Interviewer: The target is ribosomal protein S17 from sordariomyceta: MSSPVAKAARRVTHELHGVVVSAGLMDKTVKVRVGGQKWNKIVNKWFADPKHYLVHDPNSSLRTGDVVSIVPGWPTSQHKRHVIKHIIAPYGTPTAERPPVPTLEERIADYEAKKAKKDERRAARRQEEENQRLEEKRLETEKKEAKRKAWEEAQQKRKPQTSASDVD

The starting nanobody is: QLQLVESGGGLVQAGGSMRLSCAASGTSIPIFMGWHRQAPGKQRELVARIFDDWPTYDDSVKGRFTISRDNTKNTVYLQMNSLKVEDTAVYYCAAVTSYSSLAGGGYDYWGQGTQVTVSS

All structures and outcomes here come from computation, not laboratory measurement.

With each chain numbered sequentially, what does the binder's P55→T + T56→N do?

Designer: In CDR2, P55 has no steady partner, while T56 rests against target Y91. Predicted affinity decreases, so the starting design remains the parent, the best so far. No reliable binding pose emerges, and the two substitutions' effects cannot be separated here.

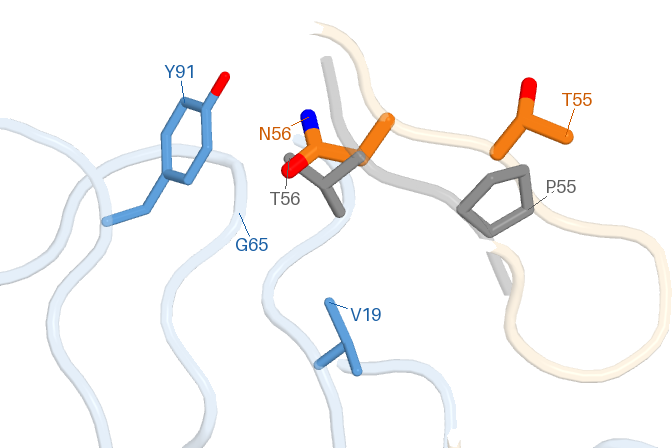
P55→T + T56→N near target V19, G65 and Y91, with old side chains gray, new ones orange and target residues blue. Only one of the repeated predictions is pictured each time, with dashes for its possible hydrogen bonds; the description keeps to bonds found in a majority of the models.

Interviewer: What about W54→Y?

Designer: This CDR2 tryptophan lies against target V19, V21 and R33. The variant is predicted to bind more tightly and becomes the parent. Tyrosine keeps the same partners, so its smaller, more polar ring may better suit a patch where valines meet a charged arginine.

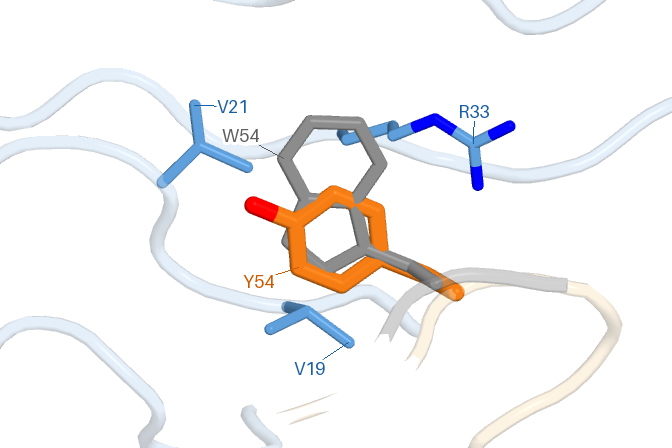
W54→Y beside target V19, V21 and R33.

Interviewer: And Y57→I?

Designer: Y57, also in CDR2, hydrogen-bonds through its backbone to target Y91. Computed binding is about level, and the parent stays. Isoleucine only grazes Y91, but binder D58 gains a hydrogen bond to that tyrosine, which may compensate.

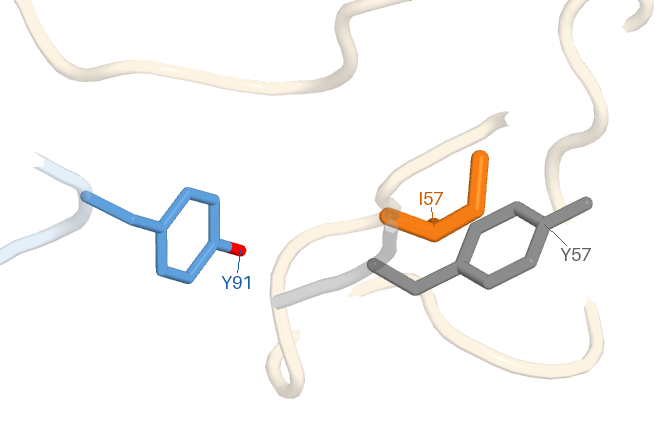
Y57→I beside target Y91.

Interviewer: How does D52→N fare?

Designer: CDR2's D52 just brushes target G35. Predicted affinity is essentially unchanged, so aspartate stays. The asparagine's backbone hydrogen-bonds to target R33 without evident net benefit, and the negative charge at this position seems dispensable.

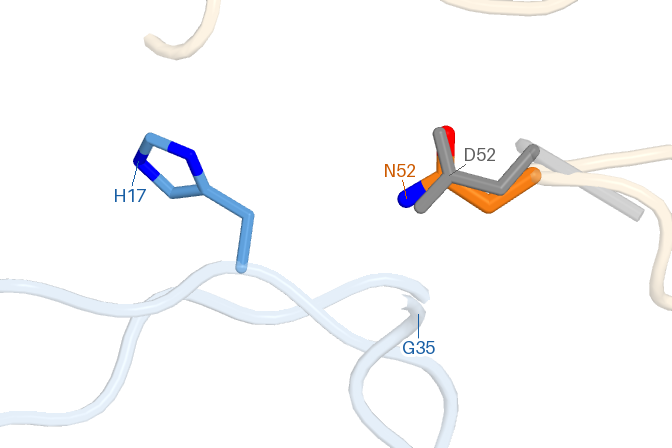
D52→N near target H17 and G35.

Interviewer: What about D52→W?

Designer: This replaces the same aspartate at the edge of target G35. Computed binding goes down sharply, and the variant is dropped. It has no dependable pose; perhaps a site that accepts the similarly sized asparagine lacks room for tryptophan.

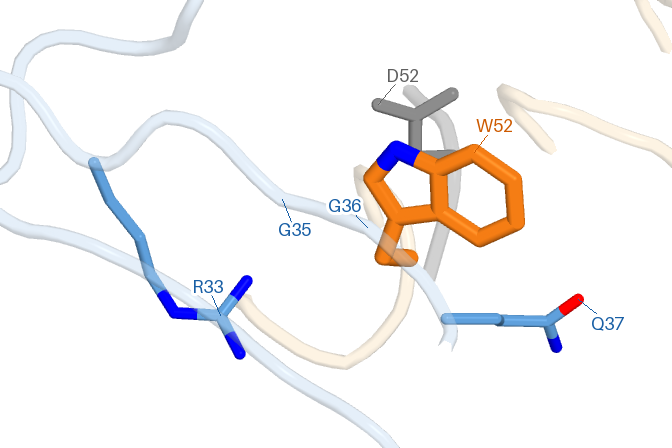
D52→W near target R33, G35, G36 and Q37.

Interviewer: What happens with Y57→F + Y99→S?

Designer: Y57 has its backbone bond to target Y91, and Y99 in CDR3 nestles against target H17 and I88. The pair badly underperforms the parent in silico and cannot be placed with confidence. Losing the ring at 99 is a plausible cause, since position 57 tolerates isoleucine, but neither substitution is isolated.

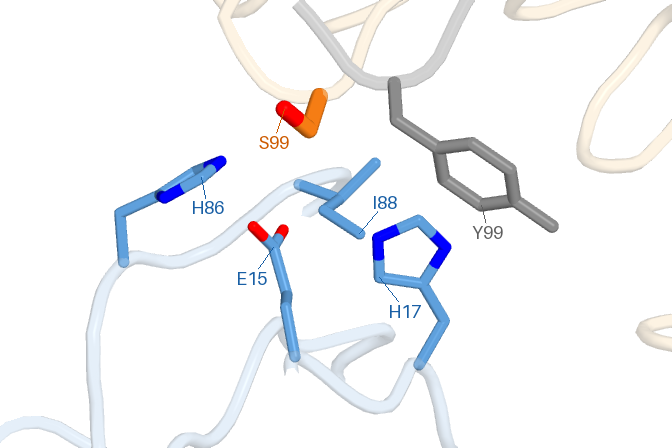
Y99→S near target E15, H17, H86 and I88.

Interviewer: And T56→N alone?

Designer: T56 sits against target Y91. Predicted binding is much weaker, so threonine stays. There is no trustworthy pose to inspect, but threonine's branched shape and methyl group may fit the aromatic ring better than a polar amide does.

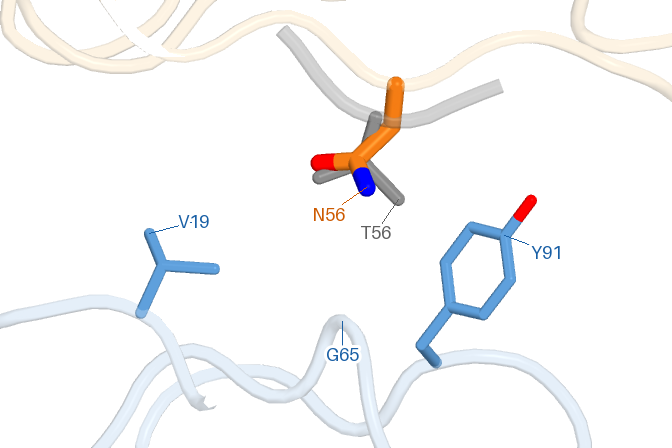
T56→N near target V19, G65 and Y91.

Interviewer: How about Y99→F + G104→R?

Designer: Within CDR3, Y99 contacts target H17 and I88, while G104 skims target P90 and T95. Predicted affinity decreases steeply, and the parent is retained. The pose is uncertain. The missing hydroxyl, a bulky charged residue replacing flexible glycine, or both could be responsible.

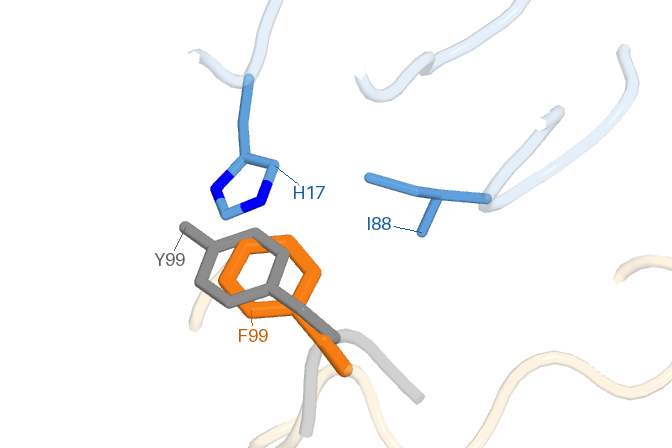
Y99→F beside target H17 and I88.

Interviewer: What does F32→L + L102→V do?

Designer: F32 in CDR1 presses on target V67 and A89; L102 in CDR3 has no lasting target contact. Computed binding goes up substantially, making this the parent, with Y54 carried along. L32 keeps V67 but loses A89, and V102 still has no steady partner. Leucine may fit this hydrophobic spot more comfortably, or valine may help shape CDR3. The contacts do not explain the gain, and neither substitution can claim it alone.

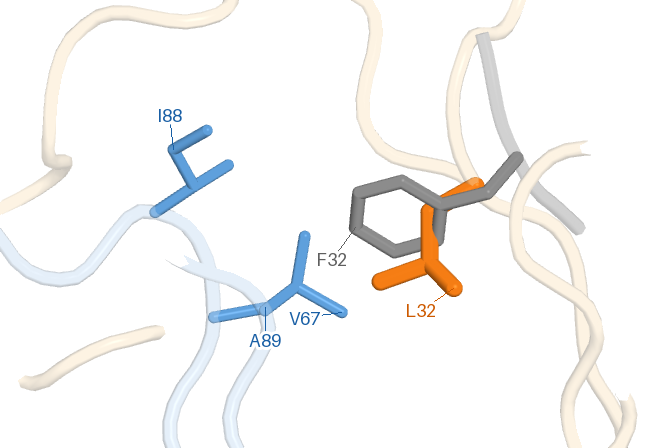
F32→L near target V67, I88 and A89.

Interviewer: And Y54→R + Y99→F?

Designer: Y54 covers target V19, V21 and R33. Y99 meets target H17 and I88, and in this parent its backbone also hydrogen-bonds to target H86. The variant is predicted to bind far more weakly and is set aside. No convincing pose appears. Arginine might be repelled by R33, but Y99→F also appears in another poorly performing pair, so it may contribute.

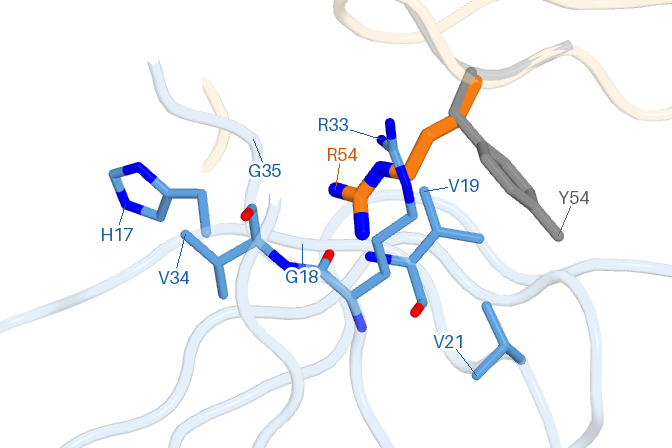
Y54→R, overlaid on the parent's pose, near target V19, V21 and R33.

Interviewer: What about R49→M?

Designer: R49 in CDR2 hydrogen-bonds to the target backbone at G65, A89 and P90, and leans on target Y91. Predicted affinity decreases greatly, so arginine stays. The binder shifts, with methionine settling against target V67. Methionine's side chain cannot donate hydrogen bonds to backbone carbonyls, so an anchor is probably lost.

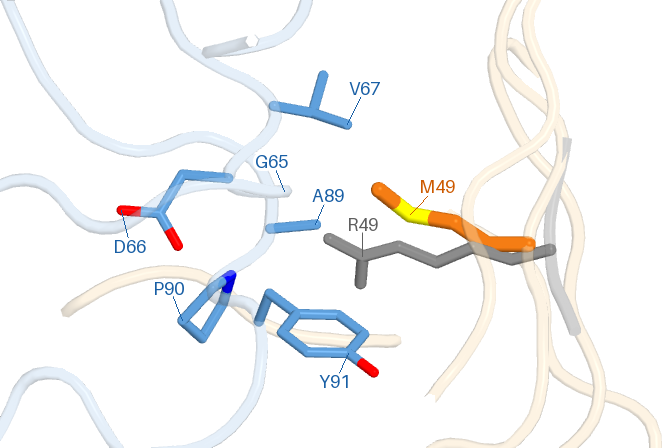
R49→M near target G65, V67, A89, P90 and Y91.

Interviewer: How does G105→E compare?

Designer: This CDR3 glycine lightly touches target P90 and T95. Computed binding holds roughly steady, leaving the parent in place. Glutamate rests against T95, probably at the rim of the interface, where its charge can stay in water and extra contact adds little.

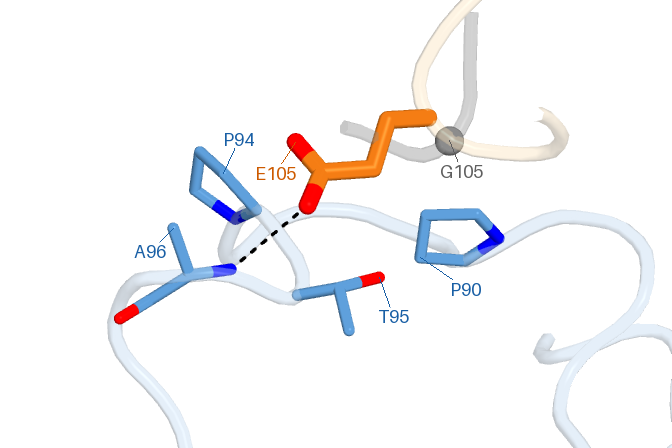
G105→E near target P90, P94, T95 and A96.

Interviewer: What comes of R49→N + S101→N?

Designer: R49 bonds to the target backbone at G65, A89 and P90 and touches Y91. S101 in CDR3 lies against target H86, bonds to it through its own backbone, and hydrogen-bonds to the backbone of target I87. Predicted binding is far weaker, and neither substitution is kept. N49 scarcely reaches Y91, while N101 bonds to the backbone of target I88 instead. Asparagine is probably too short to replace arginine, though the change at 101 may also matter.

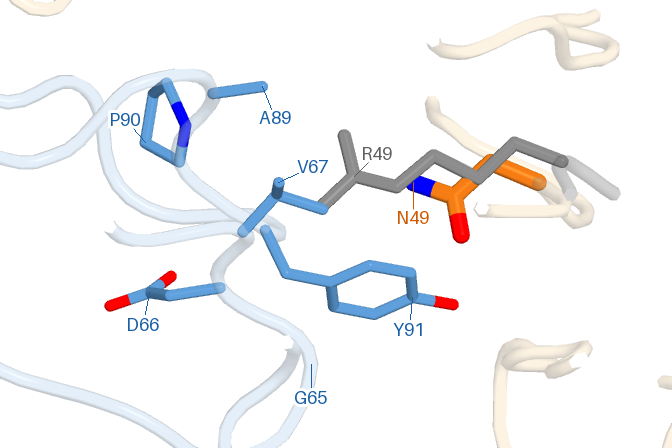
R49→N near target G65, A89, P90 and Y91.

Interviewer: And V96→Y?

Designer: Binder V96, in CDR3, has no consistent target contact. The variant underperforms in silico, so valine stays. Tyrosine does reach target A89, so the contacts alone do not explain the decline; its bulk may disturb the loop.

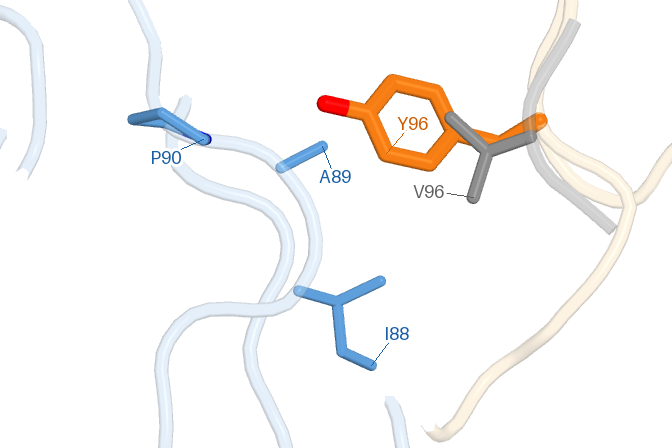
V96→Y near target I88, A89 and P90.

Interviewer: What about R49→A + D53→T?

Designer: R49 holds the target backbone at G65, A89 and P90, and D53 in CDR2 forms a salt bridge with target R33. Computed binding goes down by a wide margin, and the parent stands. The pose is unresolved. Alanine cannot supply arginine's hydrogen bonds, nor threonine a salt bridge, so both may cost something, but D53's share is unknown.

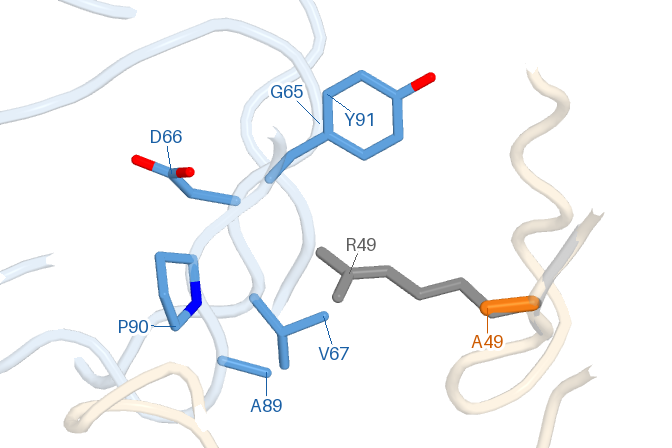
R49→A, overlaid on the parent's pose, near target G65, A89, P90 and Y91.

Interviewer: Which design ranks highest overall?

Designer: The one carrying F32→L + W54→Y + L102→V. Its predicted binding is much stronger than the starting design's, and its interface is modelled with moderate confidence.

Its sequence is: QLQLVESGGGLVQAGGSMRLSCAASGTSIPILMGWHRQAPGKQRELVARIFDDYPTYDDSVKGRFTISRDNTKNTVYLQMNSLKVEDTAVYYCAAVTSYSSVAGGGYDYWGQGTQVTVSS

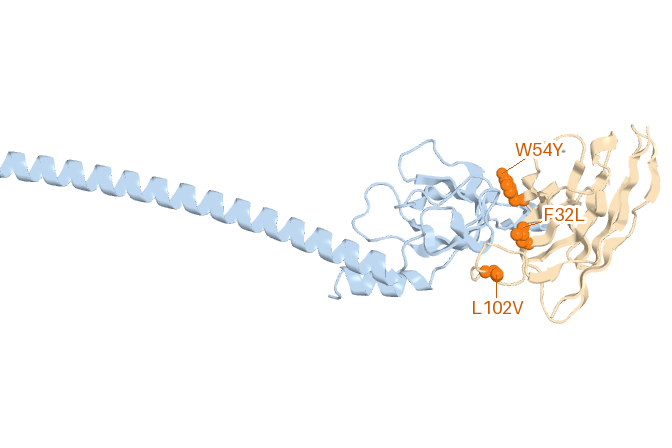
The whole final complex, with the target pale blue, the binder pale orange and side chains that differ from the start as orange spheres.

Interviewer: What does this target want from a binder?

Designer: In CDR2, the predictions favor arginine at 49, a long hydrogen-bond donor reaching the target backbone at G65, A89 and P90. They prefer tyrosine to tryptophan at 54, against target V19, V21 and R33, and threonine to asparagine at 56, against target Y91. Binder L32, on target V67, and V102 are favored as a pair.

The modelled interface also uses acidic D53 opposite target R33, aromatic Y99 on target H17 and I88, and small, polar S101 along target H86 and I87, though these change only alongside other positions. Hydrophobic F51 covers target H17 to V19 and V67, and framework L46 meets target Y91; neither is varied.

The predictions tolerate asparagine at binder position 52, isoleucine at 57 and glutamate at 105 without rewarding them. They argue against replacing R49, or putting tryptophan at 52, asparagine at 56 or tyrosine at 96. Less certainly, they also disfavor replacing Y99 or introducing arginine at 54 or 104.